# Reading the interface of a minibinder for Group-specific protein

The target is Group-specific protein.

Target sequence: MVNTKEIDEYVNTVGRLNTALSEVRSTLGALESEEGQFEIDLRRHHVYHSIHKLNMVNRKELDTVIRYVIIGHLKDKEKFLESELQNLLSKQLEGGNE

Starting binder sequence: MSEKEIYKIIMSSKNKFGPIQIIVPVNLKMTLEEFKKEFEKALSEIMKNFYKFYKGKLGEKGAEEFIKYAYEVIFKAFKEGFEKKKKLAKQ

All structures and binding changes described here are computational predictions rather than experimental observations.

## 1. I74F and E80I

Replacing I74 with phenylalanine and E80 with isoleucine in the binder's second helix is predicted to weaken binding. Originally, I74 nestles against target V65, I66 and V69, while E80 only grazes target N55 and M56. The candidate cannot be placed reliably, so its contacts offer no explanation. The starting design remains the parent, the best design so far and the one each candidate is made from.

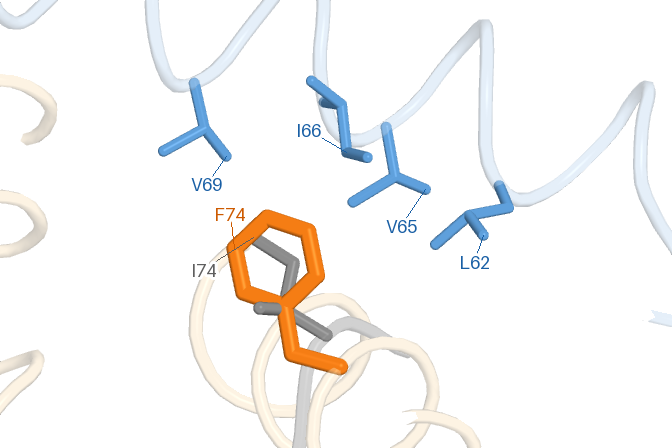
Binder replacement I74F, with the old side chain gray, the new one orange, and target L62, V65, I66 and V69 blue. The close-ups each come from a single predicted structure, whose polar contacts are dashed; some don't hold up in repeat predictions, and the text doesn't count them.

## 2. F17N and N49H

Together, F17N and N49H are computed to be strongly favorable. In a binder loop, F17 has no stable target contact, whereas N17 makes a backbone hydrogen bond to target T27. In the first helix, H49 lies against target H73 and D76 as N49 does, but its hydrogen bond goes to D76 instead of H73. That acidic side chain may suit a histidine donor, though either replacement could account for the gain. Both are carried forward.

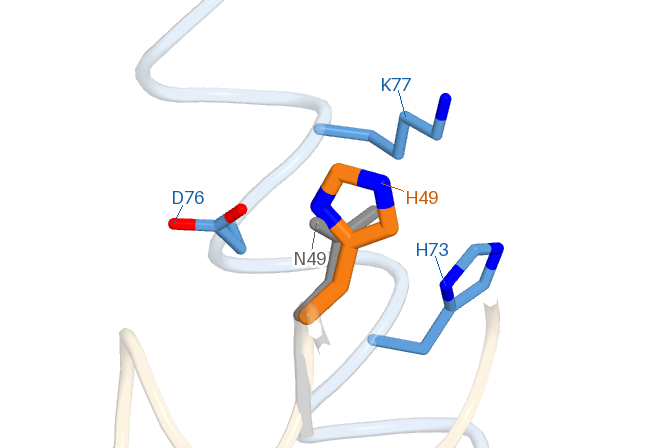
Binder N49H beside target H73, D76 and K77.

## 3. K8S and K52Y

The pair K8S and K52Y is predicted to weaken binding greatly. In the parent's first strand, K8 rests against target R43 and pairs with its backbone, while K52 in the first helix forms a salt bridge with target D76. No dependable pose emerges for the candidate. Serine's shorter reach and tyrosine's lack of charge are both plausible costs, and the parent stays.

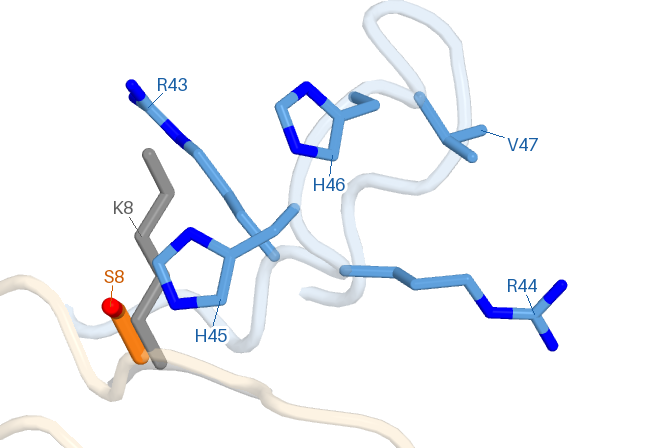
Binder K8S near target R43, R44, H45, H46 and V47.

## 4. I6E and I10T

Two first-strand replacements, I6E and I10T, are computed to be unfavorable. Their backbone hydrogen bonds to target H45 and D41 survive, and E6 still leans on H45. However, T10 loses isoleucine's contact with target R43, and the salt bridges of binder K14 and K52 disappear. This suggests that side chains matter even when strand pairing holds. Neither replacement is kept.

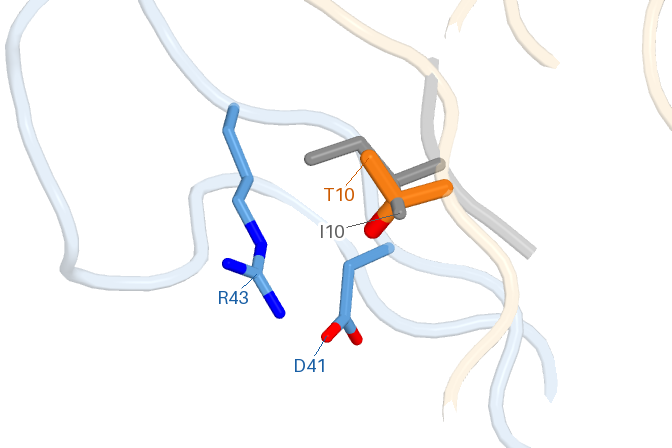
Binder I10T with target D41 and R43.

## 5. S13V and F53D

Combining S13V with F53D is computed to be highly unfavorable. The parent's strand residue S13 touches target F38, and F53 in the first helix spreads over target G72, K75, D76 and K79. Aspartate would remove that broad surface and put negative charge near D76. This is only an inference, since the candidate's placement is uncertain and S13V may contribute. The parent is unchanged.

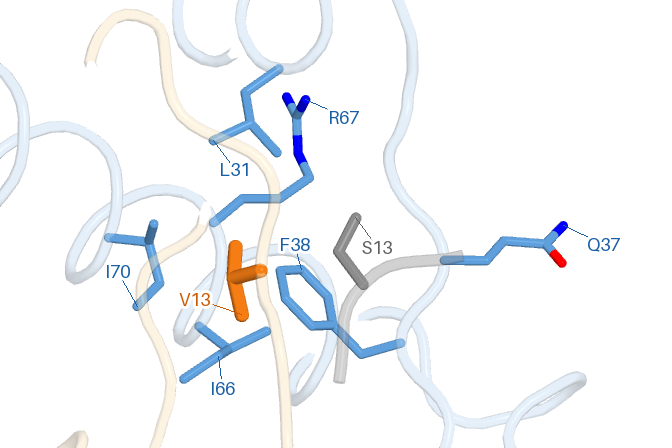
Binder S13V, overlaid on the parent's pose, among target L31, Q37, F38, I66, R67 and I70.

## 6. F50A

On its own, F50A is predicted to strengthen binding. In the binder's first helix, the F50 ring meets target Y68 and V69, while alanine meets V69 and G72. Binder Y54 regains a hydrogen bond to the backbone of target Y68, and binder F66 and F78 reach target V69 and I40, respectively, although M11 and F53 lose some contacts. The smaller side chain probably lets the helices settle together better. This candidate becomes the parent.

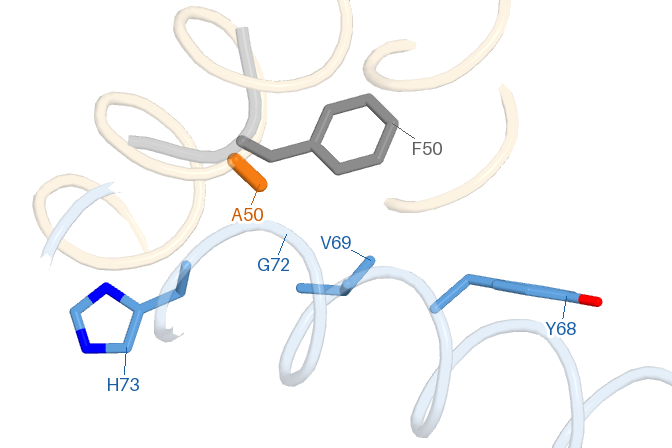
Binder F50A facing target Y68, V69, G72 and H73.

## 7. S12E and F53G

With S12E and F53G, binding is predicted to weaken. Binder E12 preserves the backbone pairing with target E39 and adds a salt bridge to target R43. Binder G53, however, scarcely reaches target G72 and K75, which phenylalanine covers. Glycine also tends to destabilize helices, so the cost at 53 may outweigh the new charge pair. Both replacements are dropped.

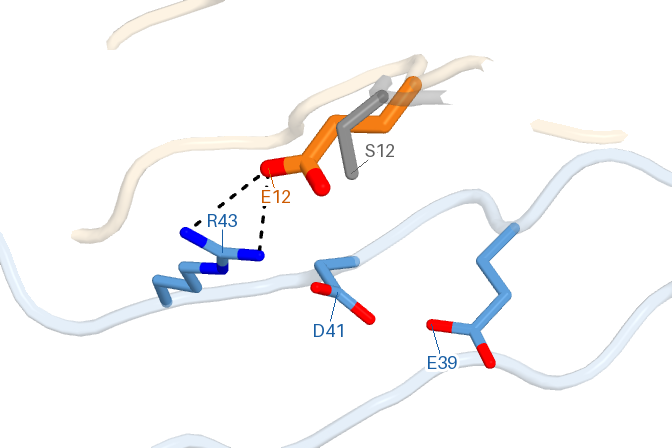
Binder S12E alongside target E39, D41 and R43.

## 8. I74F

Made alone, I74F is computed to be unfavorable. The ring keeps isoleucine's contacts with target V65 and I66 and adds V69, but binder E80 loses its salt bridge to target R59. More contact need not mean a better fit: the bulky ring may shift the second helix on this hydrophobic patch. The parent keeps I74.

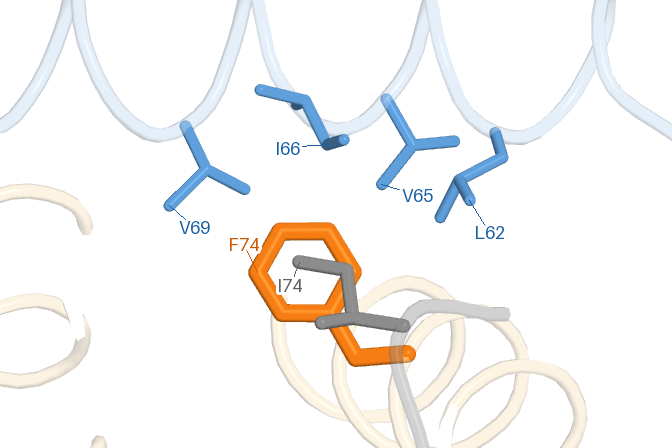
Binder I74F against target L62, V65, I66 and V69.

## 9. H49F and A50L

The neighboring replacements H49F and A50L are predicted to weaken binding sharply, and the candidate has no trustworthy pose. Phenylalanine cannot supply the hydrogen bond from binder H49 to target D76, and leucine restores bulk where A50 fits against target V69 and G72. Crowding would agree with the F50A result, but the two effects cannot be separated. The parent stands.

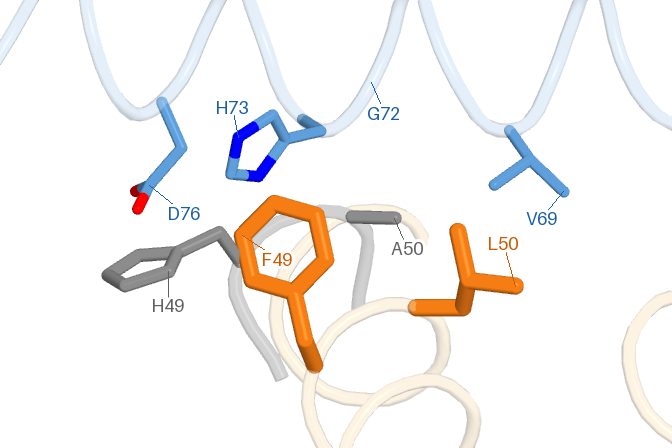
Binder H49F and A50L opposite target V69, G72, H73 and D76.

## 10. S13N and K85I

The candidate carrying S13N and K85I is computed to be favorable. Each position keeps its partner, with binder 13 against target F38 and binder 85, in the second helix, against target L42. Isoleucine may suit that leucine better than charged lysine does. Still, some contacts elsewhere are lost, and the interface does not clearly explain the gain. Both replacements enter the parent.

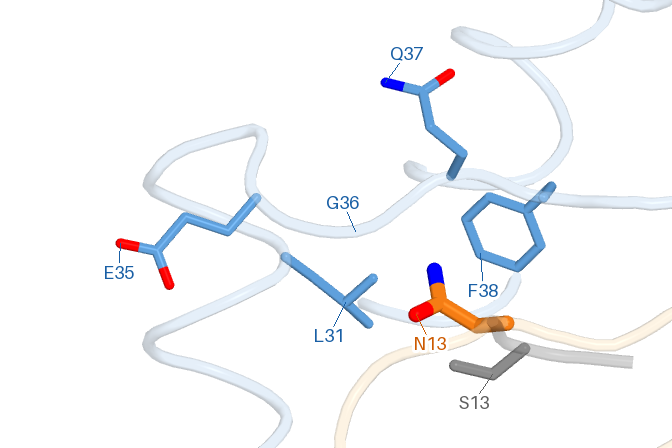
Binder S13N near target L31, E35, G36, Q37 and F38.

## 11. M11H and E80W

Introducing M11H and E80W is predicted to weaken binding. On the binder's strand, M11 contacts target I40 and I66, whereas the more polar H11 touches F38 instead. Binder W80 still lies on target L54 but cannot form glutamate's salt bridge with target R59. Either the lost hydrophobic packing or the lost charge pair could contribute, and the parent is retained.

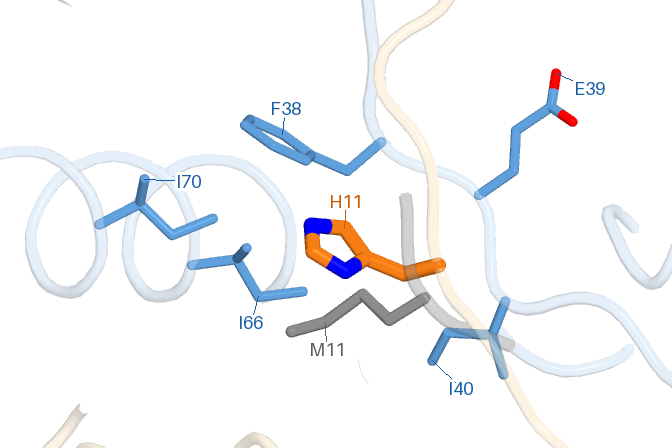
Binder M11H among target F38, E39, I40, I66 and I70.

## 12. K14N and H49R

Taken together, K14N and H49R are computed to be roughly neutral. In the binder's loop, N14 gives up lysine's salt bridge to target E39. Binder R49 stays against target H73 and D76, exchanging histidine's hydrogen bond for a salt bridge with D76. The changes may offset each other, or both may be minor. Neither is carried forward.

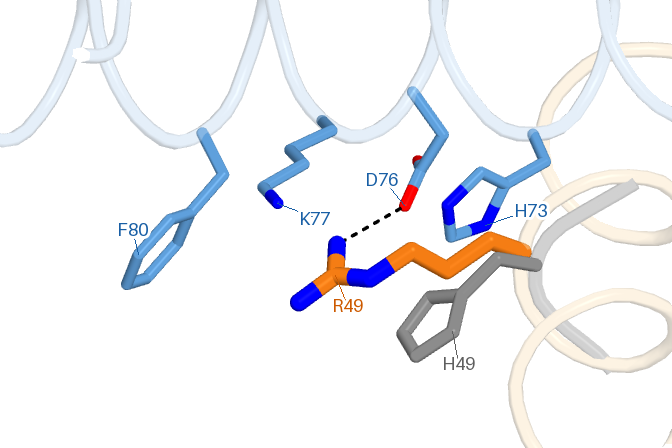
Binder H49R beside target H73, D76, K77 and F80.

## 13. M11L and N13A

Predicted binding is about the same with M11L and N13A. Binder L11 preserves methionine's contacts with target I40 and I66, as might be expected of a similarly sized hydrophobic residue. Binder A13 still touches target F38, although the salt bridge from binder K14 to target E39 is lost. The parent stays in place.

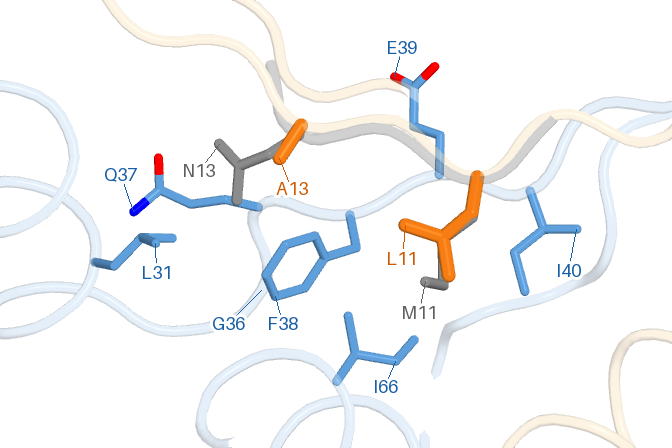
Binder M11L and N13A with target L31, G36, Q37, F38, E39, I40 and I66.

## 14. I22Q

The single replacement I22Q leaves predicted binding essentially unchanged. In the binder's second strand, I22 only brushes target I70, and glutamine finds no lasting partner. The position seems too peripheral for this change in polarity to matter. The parent keeps I22.

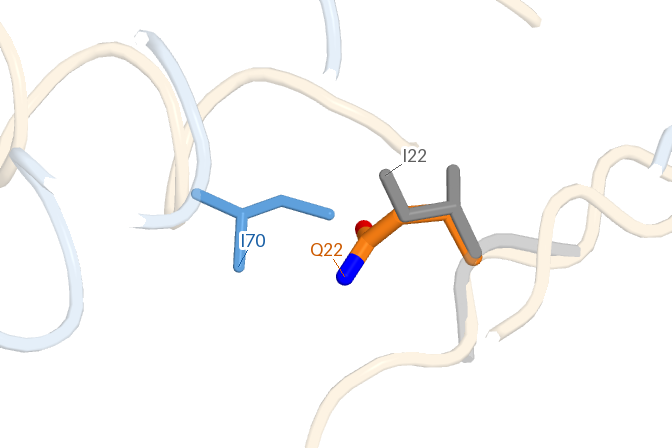
Binder I22Q near target I70.

## 15. N13Q and E80G

Pairing N13Q with E80G is computed to make little difference. The longer Q13 reaches beyond target F38 to G36 and Q37, and forms hydrogen bonds with target R67 and the E35 backbone. Meanwhile, binder G80 loses the salt bridge to target R59 and most contact with L54. Gains on the strand may balance losses on the helix, and the candidate is not adopted.

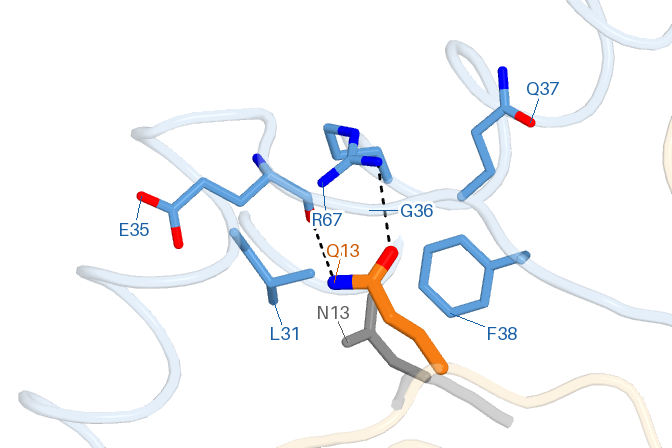
Binder N13Q among target L31, E35, G36, Q37, F38 and R67.

## 16. K14Y and E45S

K14Y and E45S are predicted to leave binding much as it is. Binder Y14 only skims target E39 and R43, losing lysine's salt bridge to E39. In the first helix, binder position 45 hardly meets target H73 with either side chain. With no evident compensation, the K14 salt bridge appears dispensable. The parent remains.

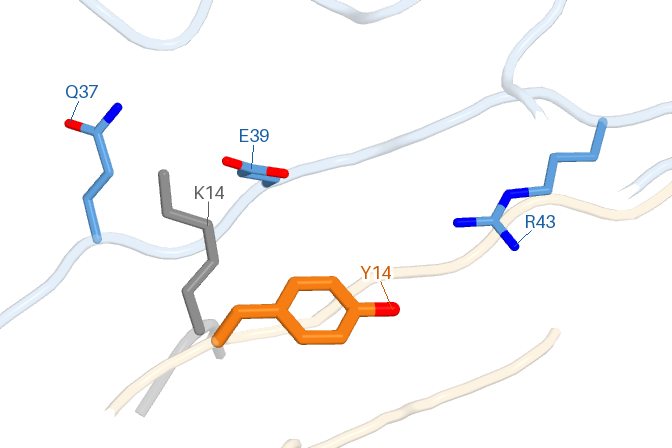
Binder K14Y beside target Q37, E39 and R43.

## The best design and what the target favors

Candidate 10 is the best overall. It carries S13N, F17N, N49H, F50A and K85I, has a confidently modelled interface, and is predicted to bind far more strongly than the starting design.

Final binder sequence: MSEKEIYKIIMSNKNKNGPIQIIVPVNLKMTLEEFKKEFEKALSEIMKHAYKFYKGKLGEKGAEEFIKYAYEVIFKAFKEGFEKIKKLAKQ

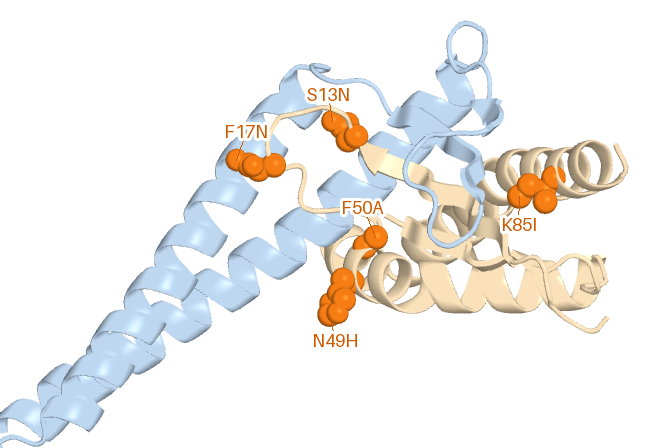
The final complex, with the target pale blue, the binder pale orange, and side chains that differ from the start as orange spheres.

The predictions favor a binder strand whose positions 6, 8, 10 and 12 pair with the backbone of target H45, R43, D41 and E39. Along it, they favor retaining the isoleucines at 6 and 10, and methionine or leucine at 11 against target I40 and I66. Binder positions 13, 14 and 22 appear more tolerant.

In the first helix, the clearest preference is for small alanine at 50, facing target V69 and G72. Paired replacements also suggest a hydrogen-bond donor such as histidine or arginine at 49 for target D76, and an aromatic ring at 53 over target G72 and K75. In the second helix, the favored design has isoleucine at 74 against target V65 and I66, and at 85 against target L42.

The predictions argue against phenylalanine at binder 50 or 74 and, less certainly, against polar residues at 10 and 11 or removing the ring at 53.